The target is a bacterial RelE/ParE family toxin from a type II toxin-antitoxin system.

Target sequence: MPYEIVLTVEAIGDLRNLRADLRSKARSAIETYLRYEPMKVSKSRIKRLRGLLHPEYRLRVDELRVFYDIRENTVEVLAIVPKSEAEDWLEQNGEADEGSNSERSSE

Starting nanobody, numbered sequentially along the chain: EVQLVESGGGLVQPGRSLTLSCAASGFTFIGYSLGWYRQAPGKQRELVAAIYGGLKFYADSVKGRFTISRDNAKNSIYLQMNSLRPEDTALYYCAAVSPNSSEPDYWGQGTQVTVSS

Predicted starting complex, target first:
Amino acid sequence: MPYEIVLTVEAIGDLRNLRADLRSKARSAIETYLRYEPMKVSKSRIKRLRGLLHPEYRLRVDELRVFYDIRENTVEVLAIVPKSEAEDWLEQNGEADEGSNSERSSE
Amino acid sequence: EVQLVESGGGLVQPGRSLTLSCAASGFTFIGYSLGWYRQAPGKQRELVAAIYGGLKFYADSVKGRFTISRDNAKNSIYLQMNSLRPEDTALYYCAAVSPNSSEPDYWGQGTQVTVSS
Repeated sequence: MPYEIVLTVEAIGDLRNLRADLRSKARSAIETYLRYEPMKVSKSRIKRLRGLLHPEYRLRVDELRVFYDIRENTVEVLAIVPKSEAEDWLEQNGEADEGSNSERSSE
Repeated sequence: EVQLVESGGGLVQPGRSLTLSCAASGFTFIGYSLGWYRQAPGKQRELVAAIYGGLKFYADSVKGRFTISRDNAKNSIYLQMNSLRPEDTALYYCAAVSPNSSEPDYWGQGTQVTVSS
């Protein structure tokens, strides 16, 4: 059963701002790898991002990283960023899983 | 030339449903991204829903109520609008984005949706 694939406001903006060739590659890869088996971890394509509530997974598309969550039968694409910006994006936008230390939050 | 023709608008009561249709001619859907925009009086035009090669987008204000779909055989897209609210009142436009563009290249004439008691 195929998943529905939905882009967030940020993700559609990311997609529209890509060069045409990268935009085409990103759309094709999302369809190829996330339509049926979005949770199928692999060495070169899909990685589960342990320790985070959001995003749950990352898809690699050449120099791009696609961050996404899975809700029931829907893949929600949160962002499409260059690999050079992926760590910063995760630091700024990622939500850690239950791990918030109350001393850190008191800062 | 490229034409986009919307239909299905009308006057409906809150909570009811409508289906908008957009038939395209003068091009094939292959490679194009298609979407629905709306513009209420005194407001800026906003993207409501889109299809990007099978990928979908919905504005937060319509998520869970509206569904976009495509029929390649009929060269058409549809917008199923459920649980309509007065704030959904607007002129609804079909638009197409060519493969090499990030903004719509083609627009339909619009179809009016009015949600009122």

All structures and outcomes described here are computational predictions, and none has been tested by experiment.

The first candidate carries Y52Q in the binder's CDR2 and ranks worse than the starting design, which remains the parent, the best design so far. Y52 lies against target I12, L15 and R27 and forms a hydrogen bond with R16, whereas glutamine keeps only the packing with R27. A smaller, polar side chain is probably a poor match for this partly hydrophobic helical surface.

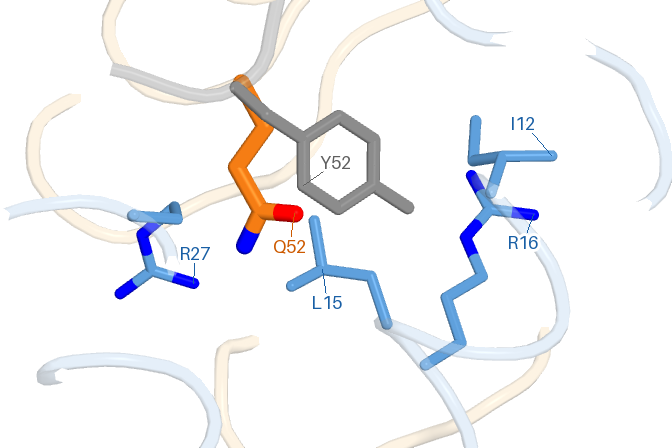
Y52Q is shown with the old side chain in gray, the new one in orange, and target I12, L15, R16 and R27 in blue. These views use one predicted model apiece and draw its polar contacts as dashes; the discussion ignores those that don't recur across predictions.

L55N, also in CDR2, is expected to make a far weaker binder. The parent's leucine rests against target I5, R27 and I30, where a strand meets a helix. The variant cannot be placed reliably on the target, so its contacts are unknown, but burying a polar amide between two isoleucines would plausibly be costly.

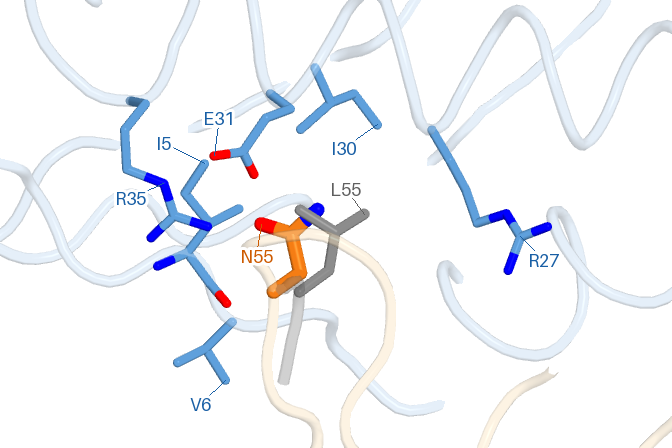
L55N is overlaid on the parent's pose, near target I5, R27, I30 and R35.

With Y52W, the candidate ranks about level with the parent and is not retained. Tryptophan still meets target L15 and R27 and also reaches R23, while giving up the I12 contact and the hydrogen bond to R16. The gains may offset the losses, and the tyrosine hydroxyl does not appear essential.

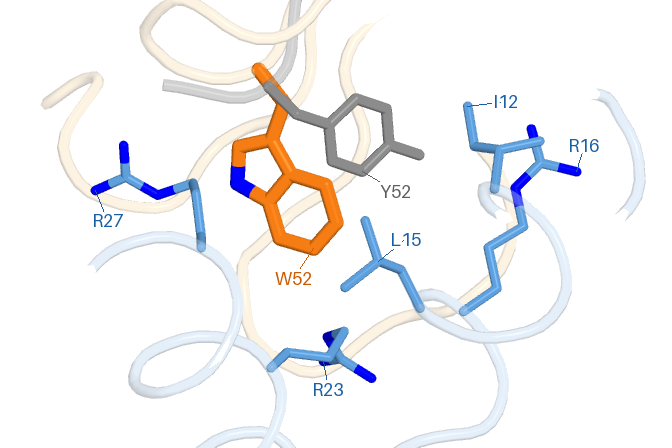
Y52W is shown among target I12, L15, R16, R23 and R27.

Y52L+S101R, which pairs a CDR2 substitution with one in CDR3, outperforms the parent in silico and replaces it. Leucine retains only the I12 packing from the tyrosine's broader set of target contacts, and binder residue 101 merely grazes target R23 as either serine or arginine. These contacts do not explain the gain, and this candidate alone cannot assign it to either substitution.

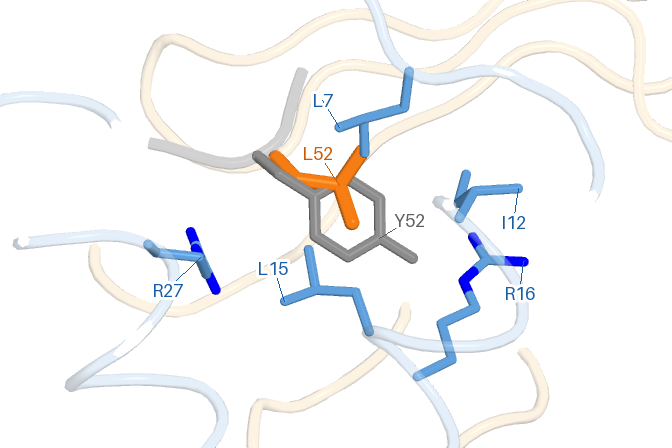
Y52L is shown beside target L7, I12, L15, R16 and R27.

The CDR2 pair L52Y+F57I ranks worse than the new parent. The restored tyrosine again covers target I12, L15 and R27, but isoleucine reaches only I12 where F57 spans T8, V9 and I12. Binder L55 also loses its packing with target R27 and I30. Removing the aromatic ring may loosen the loop's fit, although the effects of the two substitutions cannot be separated.

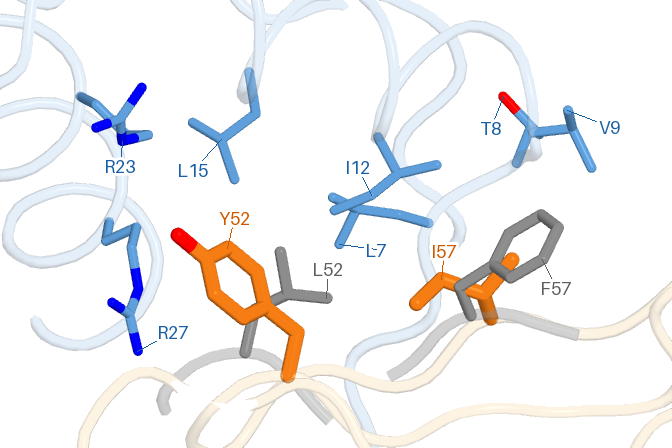
L52Y+F57I is shown with target residues including T8, V9, I12, L15 and R27.

G31D in CDR1 makes the design more likely to bind, by the model, and is carried forward. Glycine only skims target R27, aspartate has no consistent target partner, and binder L52 loses its packing with target I12. Direct contacts therefore offer no explanation. One possibility is a longer-range attraction between the added negative charge and this arginine-rich face of the toxin.

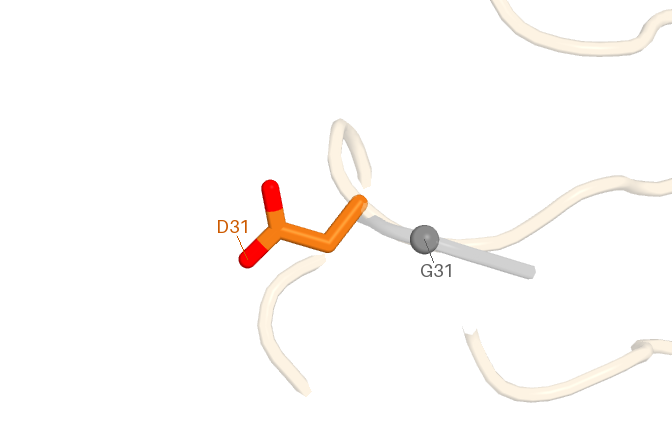
G31D is shown with no target residue close enough to be drawn.

Adding S33D, also in CDR1, gives a candidate that ranks better and becomes the parent. Serine at this stage makes only marginal contact with target R27, whereas aspartate forms a salt bridge with it. Elsewhere, binder N100 gains a backbone hydrogen bond to target R23, and binder L55 ceases to pack against R27. Pairing a carboxylate with the arginine's positive guanidinium group is the most likely source of the improvement.

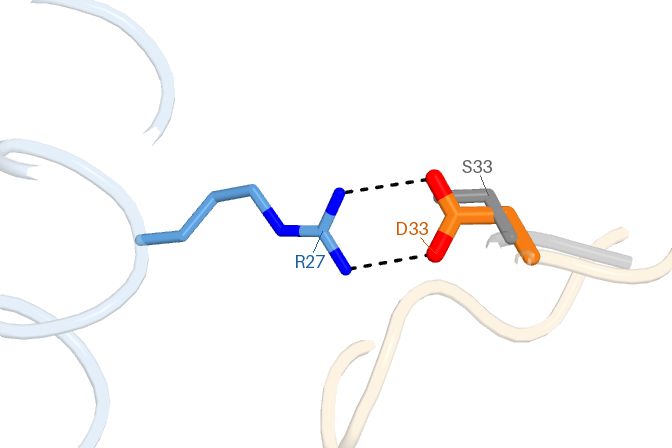
S33D is shown next to target R27.

G53Q+F57V in CDR2 underperforms in silico and is set aside. Binder residue 53 stays at the fringe of target R27, while valine keeps the target contacts at V9 and I12 but exchanges T8 for L7. Binder L52 and L55 gain packing with target R27 and L7, respectively. This is another decline accompanying the loss of F57, though replacing the glycine could also contribute.

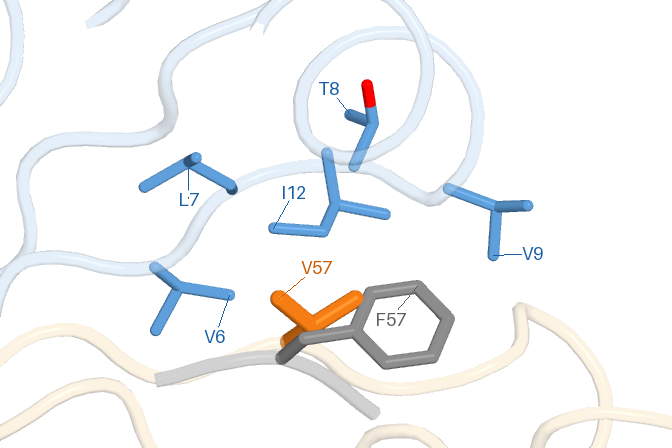
F57V is shown against target V6, L7, T8, V9 and I12.

The CDR3 substitution S102A leaves the ranking essentially unchanged, and the parent is kept. Serine sits against target R16, which alanine only brushes. Neither that contact nor the serine hydroxyl seems to contribute much.

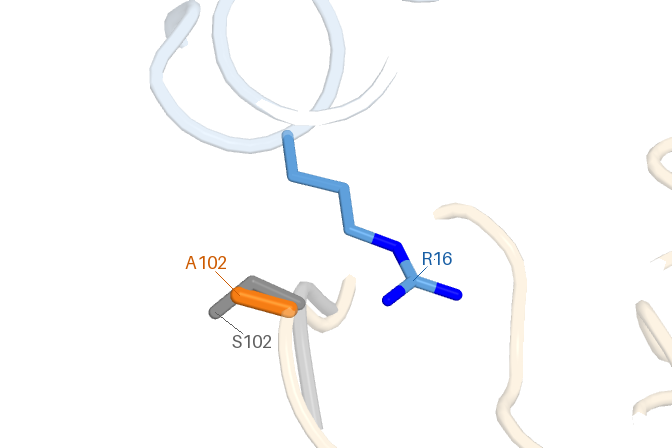
S102A is shown beside target R16.

P99V, in the same loop, performs on a par with the parent in silico and is not adopted. The backbone hydrogen bond from P99 to target R23 gives way to packing between valine and target R27. The loop apparently does not depend on the conformational restraint of the proline ring.

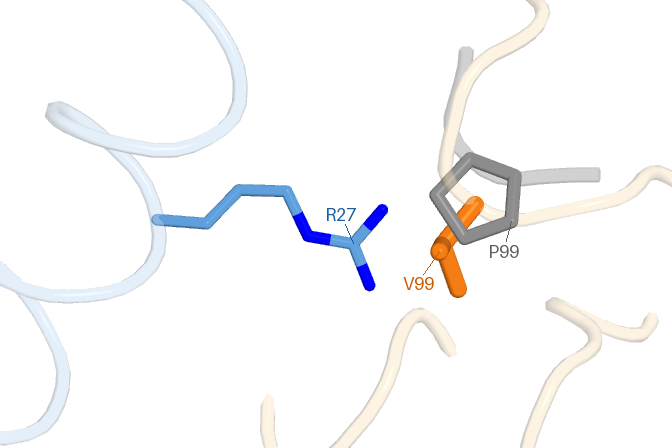
P99V is shown near target R27.

A candidate bearing P99K is about as likely to bind as the parent, by the model, so proline stays. Lysine preserves the backbone hydrogen bond to target R23 and lies along R27, bringing two positive charges close together. The added packing may offset the repulsion, or the flexible side chain may keep its charge well solvated.

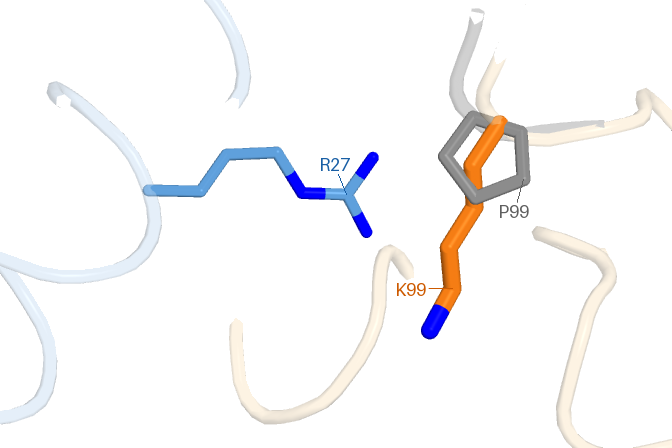
P99K is shown with target R27.

The reversion R101S ranks about the same as the parent, which keeps its arginine. Both side chains make only glancing contact with target R23, and the backbone hydrogen bond from binder N100 to R23 disappears without evident cost. Since R101 is dispensable here, the earlier gain from Y52L+S101R probably comes from the leucine, with the caveat that the parent has since acquired two aspartates.

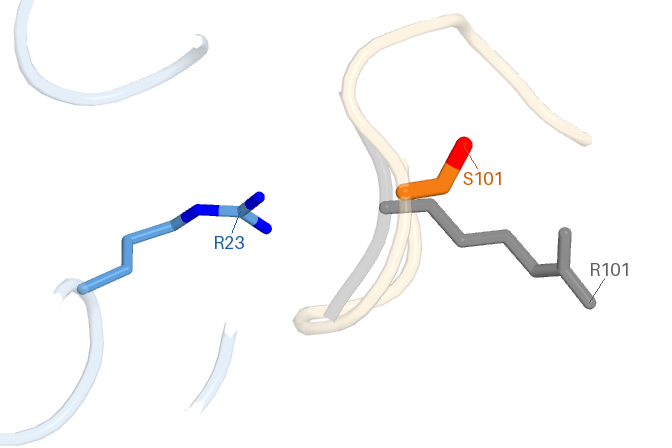
R101S is shown alongside target R23.

G53F in CDR2 ranks far worse than the parent. Where glycine hardly reaches target R27, phenylalanine presses against L15, R16, R23 and R27 and forms a backbone hydrogen bond to R27. Binder K56 and Y58 also gain packing with target E4 and V6, respectively. The added contacts do not account for so large a decline. The bulky ring may force the binder to sit differently, or the loop may need a backbone conformation that glycine adopts more readily.

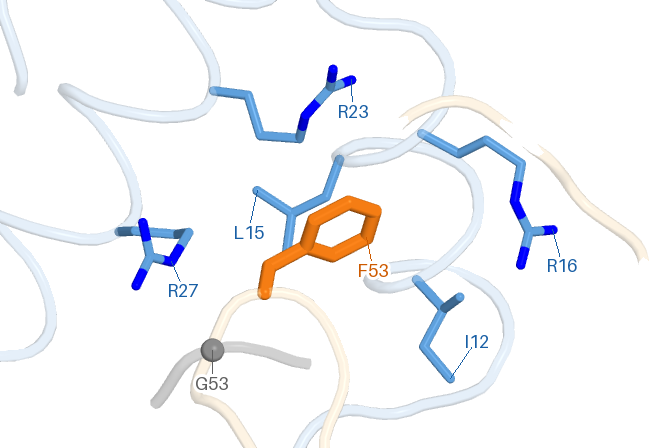
G53F is shown with the parent overlaid on the new pose, among target I12, L15, R16, R23 and R27.

N100Y in CDR3 is expected to make neither a stronger nor a weaker binder and is not carried forward. The backbone hydrogen bond from N100 to target R23 is lost, and tyrosine only skirts A20 and R23. As with R101S, that bond appears expendable, which supports the salt bridge as the main benefit of S33D.

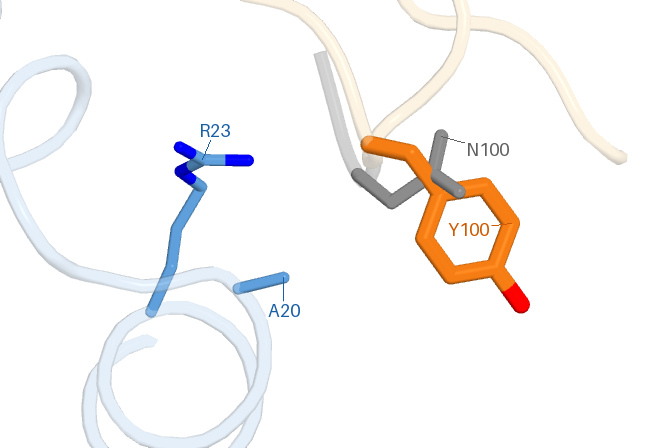
N100Y is shown near target A20 and R23.

Shortening the CDR2 leucine through L52V yields a candidate that underperforms the parent in silico. L52 lies loosely among target L7, I12, L15 and R27, whereas valine settles against R27 and binder L55 gains contact with target L7. The shorter, beta-branched side chain may fill this space less well. Together with the glutamine and tryptophan results, this suggests that position 52 needs a hydrophobic side chain of sufficient reach.

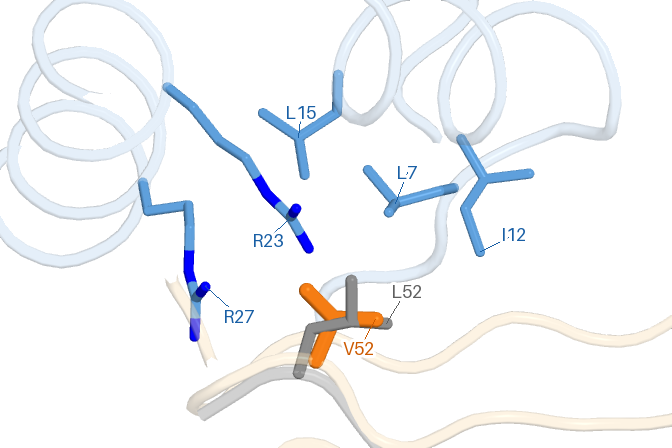
L52V is shown among target L7, I12, L15, R23 and R27.

F57M, made alone in CDR2, leaves the design less likely to bind, by the model. Methionine maintains packing with target V9 and I12 but trades T8 for L7, which binder L55 now contacts as well. This candidate isolates position 57 and indicates that hydrophobicity alone is insufficient. The flat, rigid ring probably fits the junction of strand and helix better, consistent with the loss of the T8 contact in the isoleucine and valine variants too.

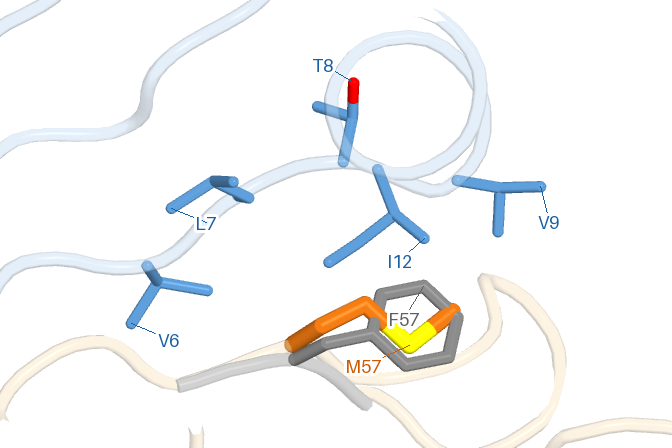
F57M is shown against target V6, L7, T8, V9 and I12.

With P99N in CDR3, the ranking is much the same and the parent stands. Asparagine lacks the backbone hydrogen bond to target R23 and makes only faint contact with R23 and R27. Position 99 thus accepts hydrophobic, charged and neutral polar replacements, which suggests a minor role in recognition.

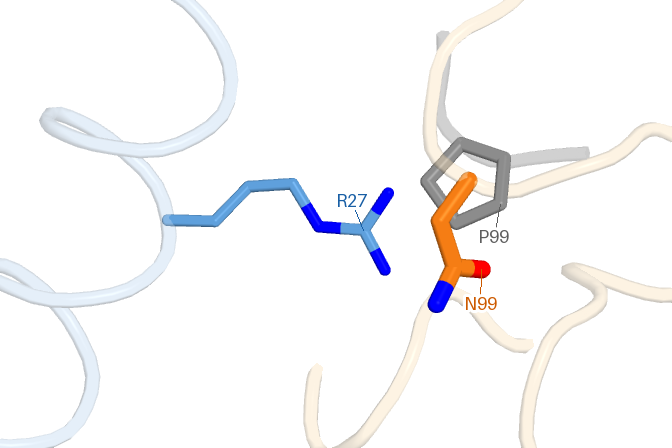
P99N is shown beside target R27.

R101N, also in CDR3, roughly matches the parent in silico and does not displace it. Like arginine and serine, asparagine stays at the edge of target R23, so side-chain length and charge seem to matter little here.

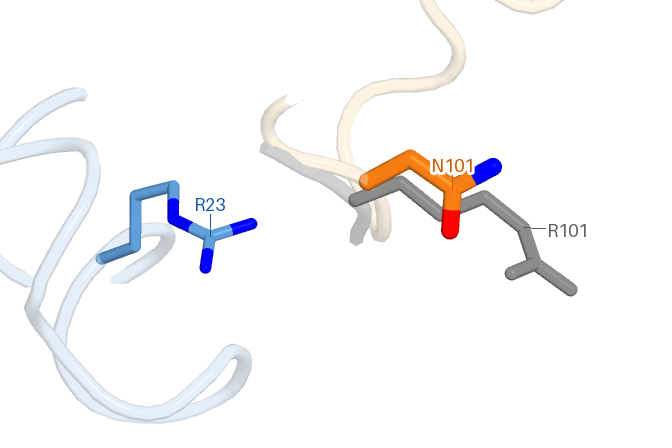
R101N is shown next to target R23.

The best design overall carries G31D+S33D+Y52L+S101R. It ranks far better than the starting nanobody, and its interface is predicted with confidence.

Final sequence: EVQLVESGGGLVQPGRSLTLSCAASGFTFIDYDLGWYRQAPGKQRELVAAILGGLKFYADSVKGRFTISRDNAKNSIYLQMNSLRPEDTALYYCAAVSPNRSEPDYWGQGTQVTVSS

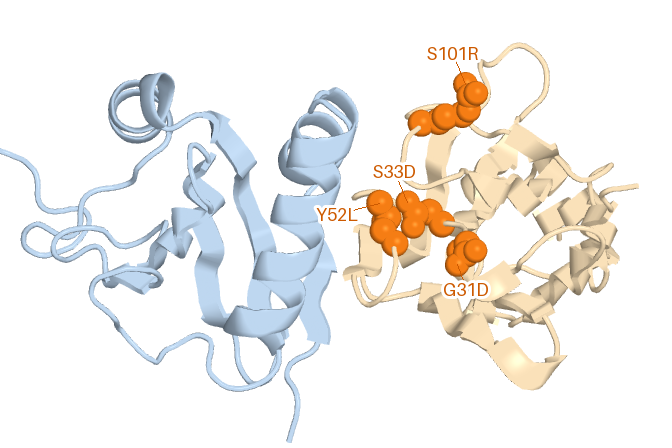
The whole final complex is shown with the target in pale blue, the binder in pale orange, and side chains that differ from the start as orange spheres.

The predictions favor a binder whose CDR2 lies along the target's N-terminal strand and covers the neighboring hydrophobic surface. In the final model, binder K56 pairs backbone to backbone with target I5 and L7, L55 nestles against target I5 and I30, and F57 covers target T8, V9 and I12. Among the residues tried, the preferred ones are leucine at 55, phenylalanine at 57, glycine at 53 and probably leucine at 52. Binder G54 and Y37 form hydrogen bonds with target R35 and R16, respectively, and framework K63 forms a salt bridge with target E76, but no candidate tests these positions or K56.

Around this core, the predictions favor negative charge in CDR1, with aspartate at 33 to pair with target R27 and another at 31 that helps without a steady partner. CDR3 positions 99 to 102 tolerate every single substitution tried, with no clear gain from any. The changes to avoid lie in CDR2: a polar amide at 52 or 55, a side chain as short as valine at 52, loss of the aromatic ring at 57, and a bulky residue at 53, even one that adds contacts in the model.